Substitutions in a minibinder against a bacterial RelE/ParE family toxin

Target, a type II toxin-antitoxin system toxin of the RelE/ParE family: MSLPVRTTRESDEQIRQIDDWWRTNRPTAPDLFLHELTTAFEIIGDAPYIGRAYRRSPIPATRRFLLAACRYHVYYVPQTSDVIVLAVWHARRGAGPPLRVS

Starting binder, 87 residues: MARRFAGERELFRFRRGRFEIRVYFRRMRRGGREVILAFFRVYRLDRGDPDLSTTALILRAFPDDPDARRRIERYAERIADIMVASQ

Modelled complex:
Amino acid sequence: MSLPVRTTRESDEQIRQIDDWWRTNRPTAPDLFLHELTTAFEIIGDAPYIGRAYRRSPIPATRRFLLAACRYHVYYVPQTSDVIVLAVWHARRGAGPPLRVS
Amino acid sequence: MARRFAGERELFRFRRGRFEIRVYFRRMRRGGREVILAFFRVYRLDRGDPDLSTTALILRAFPDDPDARRRIERYAERIADIMVASQ
């Protein structure tokens, strides 16, 4: 059974901002980002450990999945009954996403 | 205040326990087929702070066929079940 893939407030805001950017700045492919993201969430929900381990995270069990065409990574943590998306961050943005343990 | 993606429209909403599930949709093409991209937003109703009332966004695509609404409703009910059980 596929696990639901859910965001945090921070990753939700990141996703919204990226979608706004794509719709505004790539009018010939305005849905590319959300298309890839939705496909990635389906894949991750079906196989939560498919992403690469991301060992630079202070949060244990963080994994990373590439959105190949739009060049973002989805950073997430598998849980018992769901998957938590911590960040969505451009693959070429220097230091990576600000992941924090509270 | 609910933050929505551009172009999404509300499909339905309902309450379960301390949560409200609001479901929005956008149509898009995927591999030459039309799909409905559903946005499931989960709100926690027992907090006074609007920033603390939003707990999750879940995204899922469904085939755009006559059964789509029913599949989306069933998935929203499953999300609600998971949220209540995790309290």
């Amino acid at each position: 059974m596929s696990l639901p893939v859910r965001t945090t407030r921070e990753s939700d805001e990141q996703i919204r901002q990226i979608d706004d950017w794509w719709r505004t700045n790539r009018p010939t492919a305005p849905d590319l980002f959300l298309h890839e993201l939705t496909t990635a969430f389906e894949i991750i929900g079906d196989a939560p450990y498919i992403g690469r381990a991301y060992r630079r995270s202070p949060i244990p069990a963080t994994r990373r999945f590439l959105l190949a065409a739009c060049r973002y990574h989805v950073y997430y943590v598998p849980q018992t009954s769901d998957v938590i998306v911590l960040a969505v961050w451009h693959a070429r943005r220097g230091a990576g996403p600000p992941l924090r343990v509270s | 205040m609910a933050r929505r993606f551009a172009g999404e429209r509300e499909l339905f909403r309902f309450r379960r326990g301390r949560f409200e599930i609001r479901v929005y949709f956008r149509r898009m093409r995927r591999g030459g087929r039309e799909v409905i991209l559903a946005f499931f937003r989960v709100y926690r109703l027992d907090r006074g702070d609007p920033d603390l009332s939003t707990t999750a966004l879940i995204l899922r695509a469904f085939p755009d066929d006559p059964d789509a609404r029913r599949r989306i409703e069933r998935y929203a009910e499953r999300i609600a079940d998971i949220m209540v059980a995790s309290q």

The site covered the target's N-terminal segment, including a short strand at V5 to T7, and helical surfaces running from R9 to R23 and from D31 to E42. In the starting model, binder L57 paired its backbone with target T7, while binder F5, L37 and L59 covered nonpolar side chains on the target helices. Binder R26 and R30 formed salt bridges, and the binder's helix reached target S2 and P4. All structures were computed, and every effect reported here rests on a prediction of the interface, not on a measurement.

Trial 1. R3K replaced a binder loop arginine that only grazed target R16. Predicted affinity held level, and the starting design remained the running best. The lysine lay more fully against R16, while binder D51 lost a backbone hydrogen bond to target R9. Both side chains are long and positive, which may explain why they were interchangeable.

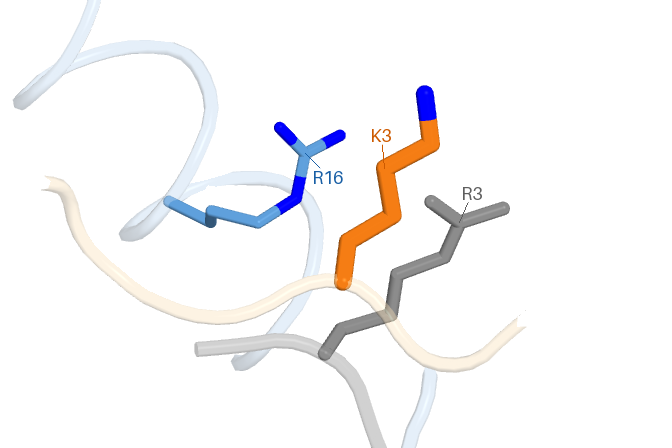
R3K beside target R16, with the old side chain gray, the new one orange and target residues blue. Throughout, dashed lines are the polar contacts of just the one model drawn; the description keeps to bonds found in a majority of the models.

Trial 2. Y75K changed a binder helix residue that had brushed target P4. There was no predicted gain or loss, and it was not kept. The lysine found no lasting partner and the pose shifted. Binder E8 formed a salt bridge with target R16, while binder F5 left target I15 and D19, so gains and losses may have cancelled.

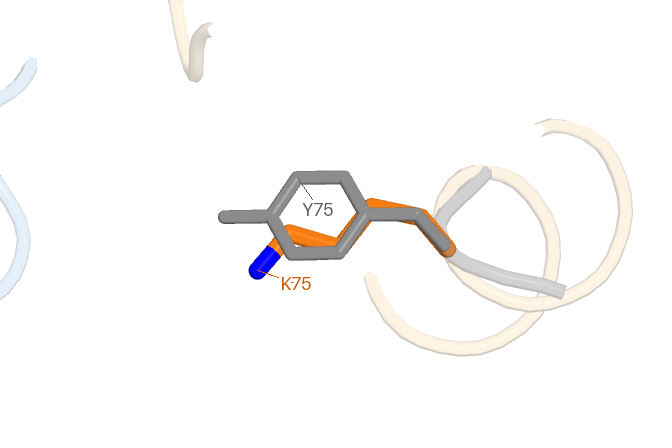
Y75K, with the old binder laid onto the new pose and no target residue near enough to draw.

Trial 3. T55S/I58T altered the binder's fourth strand, where T55 had skimmed target T7 and I58 had rested against target R6. Predicted affinity was essentially unchanged, and the running best stood. S55 stayed marginal, and T58 hydrogen-bonded to the backbone of target V5. Threonine keeps the branched shape that suits a strand, and its polar contact perhaps made up for the lost packing.

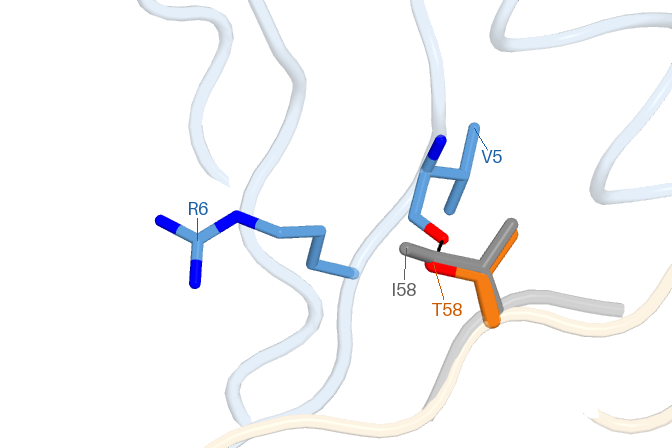
I58T with target V5 and R6.

Trial 4. F5K removed a binder loop ring that had lain across target I15, R16, D19 and L34. The prediction came out about even, and the substitution was dropped. The lysine made no persistent contact, and binder E8 and R41 came near target residues of their own charge. The contacts did not explain why this cost so little.

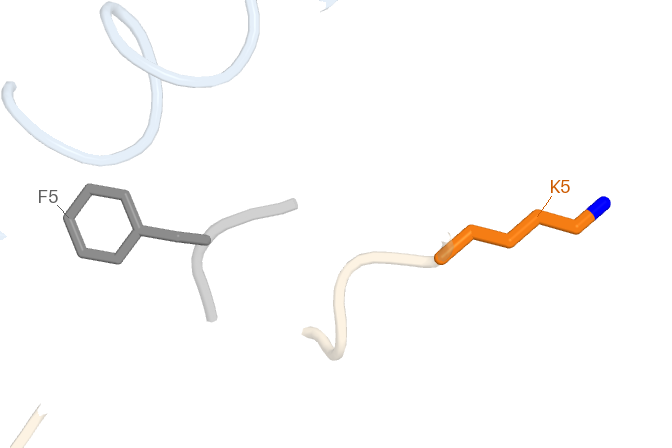
F5K, with the old binder laid onto the new pose and no target residue within drawing range.

Trial 5. R4L/I79V changed binder loop residue R4, which had grazed target R16, and helix residue I79, which had no stable target contact. Predicted affinity rose, and the pair entered the running best. Neither new residue added a contact, and two were lost elsewhere, binder D51 with target R9 and binder L59 with target L37. Removing a positive charge near R16 may have eased repulsion, but neither substitution was tested alone.

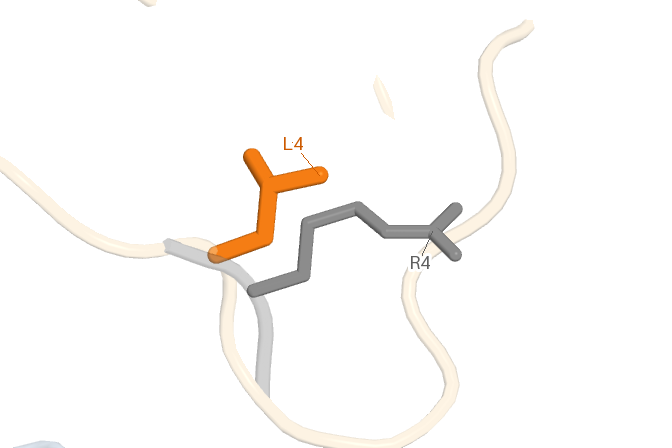
R4L, with no target residue close enough to show.

Trial 6. R41K shortened a residue on the binder's third strand that formed a salt bridge with target D12 in the running best. This was expected to hurt binding and was set aside. The lysine lost the bridge and sat near positively charged target R16. Arginine's reach and broad guanidinium group probably mattered here, since charge alone did not preserve the pairing.

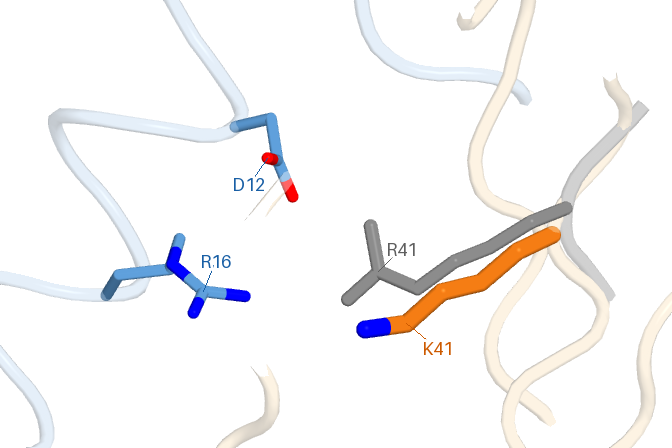
R41K with target D12 and R16.

Trial 7. R26N/R29M replaced two arginines on the binder's second strand. R26 had formed a salt bridge with target D19 and lain along target R23 despite their shared charge, and R29 had made a backbone hydrogen bond to target D31. Predicted affinity fell, so neither was kept. N26 lost hold of the target, and M29 only brushed target H35. The missing salt bridge was a plausible cause, though the two effects could not be separated.

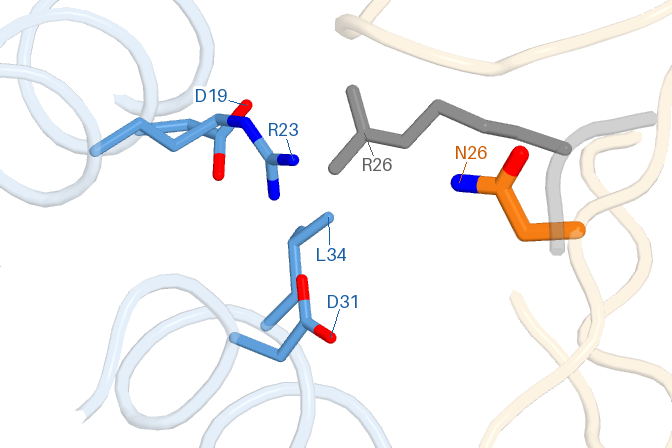
R26N with target D19, R23, D31 and L34.

Trial 8. F5Q returned to the binder phenylalanine, which now covered target I15, R16 and D19. The result was a predicted loss, and F5 stayed. Glutamine retained only the R16 contact, and binder R3 came away from that same residue. Reduced nonpolar coverage may have contributed, but F5K had been tolerated in the starting design, so the ring's value perhaps depended on the surrounding sequence or pose.

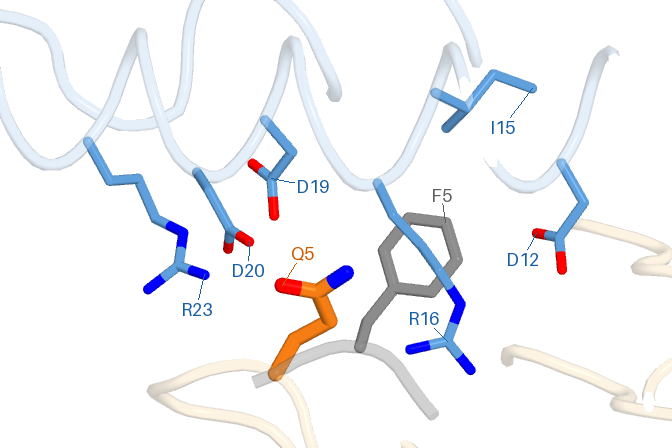
F5Q with target D12, I15, R16, D19, D20 and R23.

Trial 9. I82L swapped isomers at a binder helix position resting against target P4. It was expected to help binding and joined R4L/I79V in the running best. Leucine kept P4 and also reached target S81, although binder R30 lost its salt bridge to target E42 and binder A56 left target R6. Branching farther from the backbone probably fitted this patch better, and leucine also tends to favor helices.

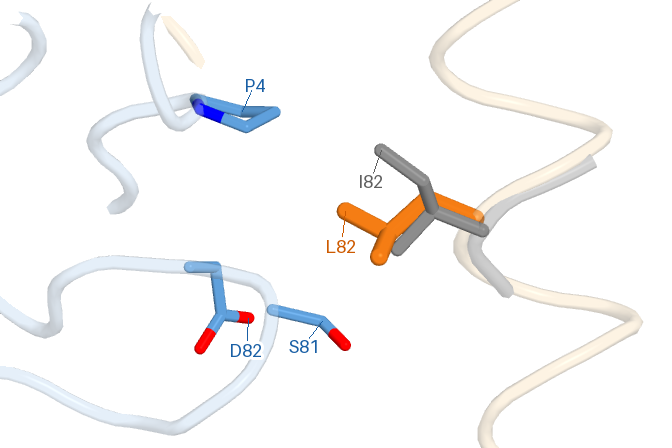
I82L with target P4, S81 and D82.

Trial 10. L82Q put a polar amide in place of the binder leucine that touched target P4 and S81. Predicted affinity dropped, and leucine was retained. Glutamine contacted only P4, and binder R78 lost its hydrogen bond to the backbone of target S2. Taken with the isoleucine result, this suggested that both nonpolar character and shape counted here.

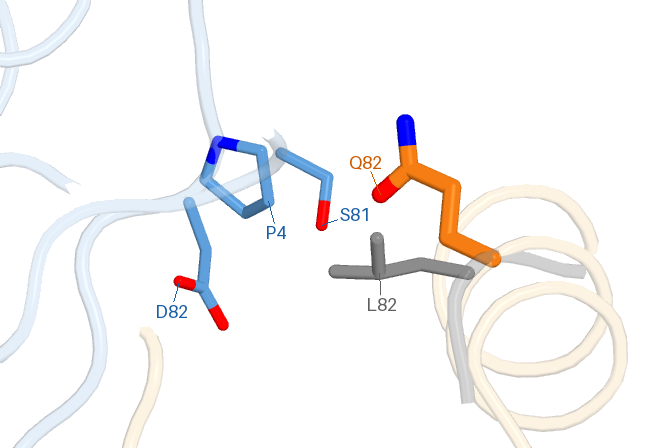
L82Q with target P4, S81 and D82.

Trial 11. T54F introduced an aromatic ring on the binder's fourth strand, where threonine had made no consistent target contact. The predicted gain was large, and T54F was carried forward. The ring settled against target R9 and D12. Binder R26 and R30 regained salt bridges to target D31 and E42, and binder L57 picked up a backbone hydrogen bond to target T7. Even charged side chains offer carbon surface, and the ring probably covered some that threonine could not reach, steadying the wider interface.

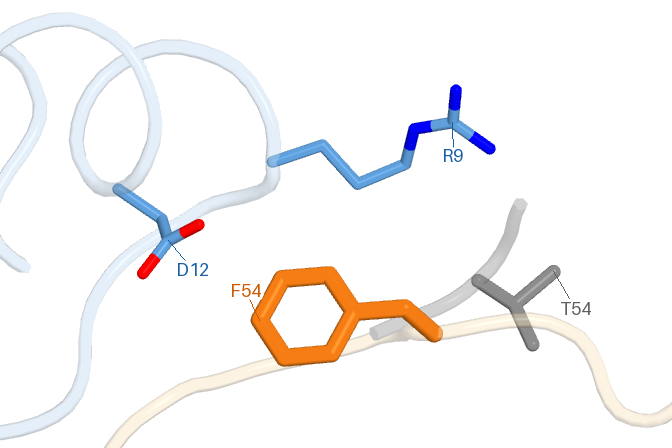
T54F with target R9 and D12, the old binder laid onto the new pose.

Trial 12. A56S/I58V changed two binder strand residues that both leaned on target R6. Predicted affinity barely moved, and the running best was left alone. V58 maintained the contact, while S56 only skimmed target R6 and T7. As in trial 3, this stretch tolerated modest changes, perhaps because backbone pairing did much of the work.

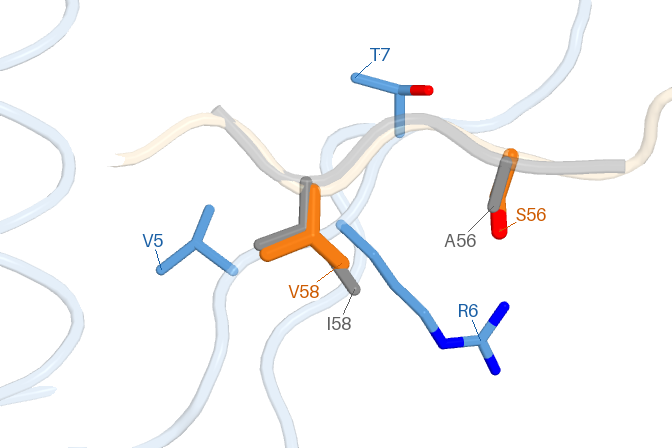
A56S/I58V with target V5, R6 and T7.

Trial 13. F54Y added a hydroxyl to the binder ring lying against target R9 and D12. The outcome was a predicted loss, so phenylalanine remained. Tyrosine touched and hydrogen-bonded to D12 but gave up R9, and binder L37 and L57 lost packing against target T38 and T7, respectively. The new hydrogen bond may have drawn the ring out of its better position.

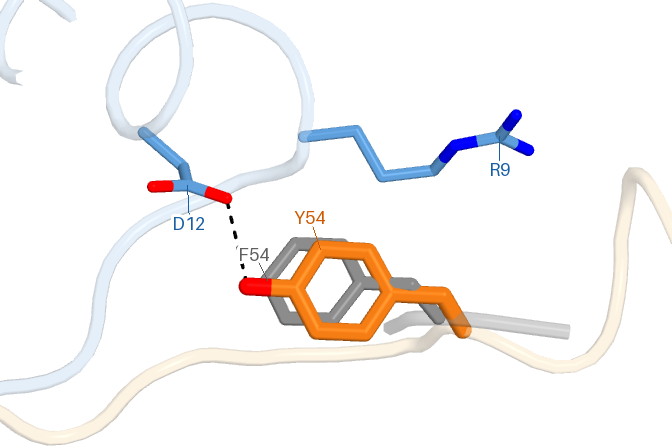
F54Y with target R9 and D12.

Trial 14. S53E/M83E placed acids at binder strand and helix positions that had lightly touched target R9 and R6, respectively. The pair was expected to hurt binding and was not adopted. Each glutamate formed a salt bridge with its neighboring arginine, but the bridge from binder R41 to target D12 disappeared, as did contacts from binder R26 to target R23 and binder L82 to target S81. The new pairings apparently did not repay those losses, and neither substitution could be blamed alone.

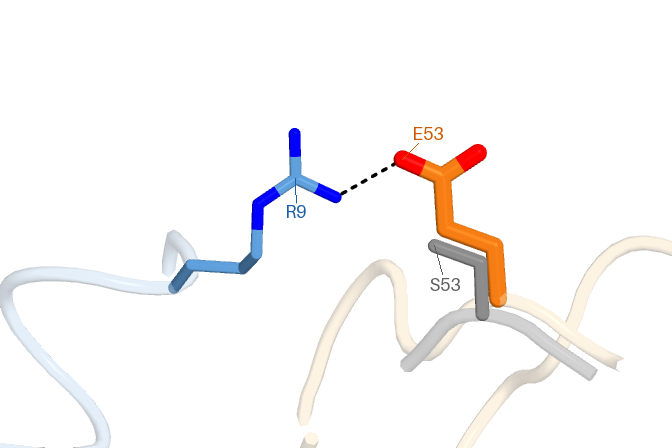
S53E with target R9.

Trial 15. F5A/G31N changed two binder loop residues, F5 spanning target I15, R16, D19 and L34, and G31 just reaching target H35. Predicted affinity declined, and both were discarded. A5 merely grazed R16, N31 stayed marginal, and binder M28 left target L34. Lost coverage would agree with F5Q, but the neutral F5K result and the accompanying G31N left the cause uncertain.

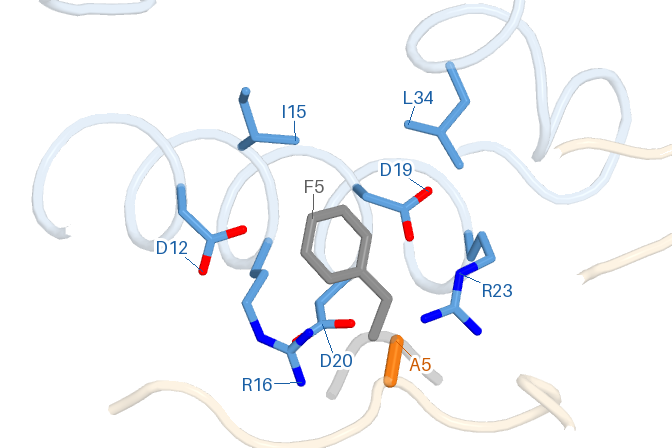
F5A with target D12, I15, R16, D19, D20, R23 and L34.

Trial 16. A61L enlarged a residue on the binder's fourth strand that had only slight contact with target E42. Predicted affinity fell sharply, and alanine was kept. Leucine pressed against target T38 and E42 and made a backbone hydrogen bond to E42. Elsewhere, binder R41 lost target D12, F54 lost target R9, and R26 lost its packing against target R23. The added bulk may have levered the binder away from more valuable contacts.

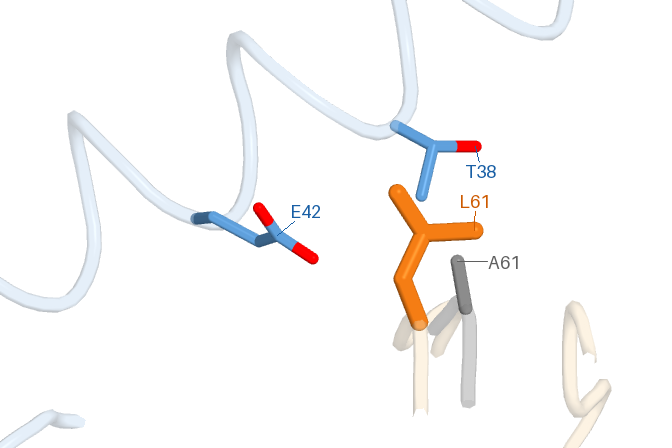
A61L with target T38 and E42.

Trial 17. A6F/S53H changed binder A6, a loop residue at the fringe of target D20 and R23, and binder S53, which grazed target R9. No clear change in affinity was predicted, and the pair was not kept. F6 lay against R23, while H53 found no regular partner. Binder R26 lost both its packing against R23 and its salt bridge to target D19, so one set of contacts seemed to have been traded for another.

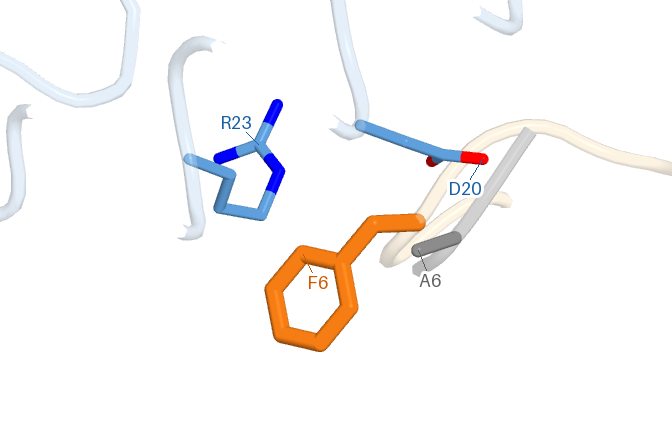
A6F with target D20 and R23.

The overall best was the trial 11 design, carrying R4L/T54F/I79V/I82L. Its predicted affinity was far above that of the starting binder, and its interface was modelled with confidence.

Final binder: MARLFAGERELFRFRRGRFEIRVYFRRMRRGGREVILAFFRVYRLDRGDPDLSFTALILRAFPDDPDARRRIERYAERVADLMVASQ

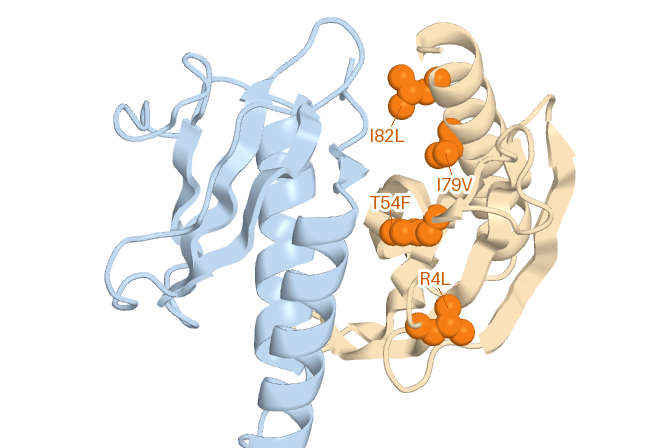
The final complex, with the target pale blue, the binder pale orange and side chains that differ from the start as orange spheres.

For this target, the predictions favor phenylalanine at binder position 54 against target R9 and D12, leucine at 82 against target P4 and S81, and arginine at 41 paired with target D12. With less certainty, they favor F5 over target I15, R16 and L34, R26 near target D19 and D31, and L4 and V79 as a pair. Binder L57 paired with the target strand at T7, M28, L37 and L59 covered the helix from target D31 to F41, and R30 and R78 held target E42 and S2, although none of these was varied. Binder positions 55, 56 and 58 accepted modest changes. The predictions argue against bulk at 61, tyrosine at 54, glutamine at 5 or 82, lysine at 41, and glutamates at 53 and 83 together. Above all, they favor new contacts that leave the existing ones in place.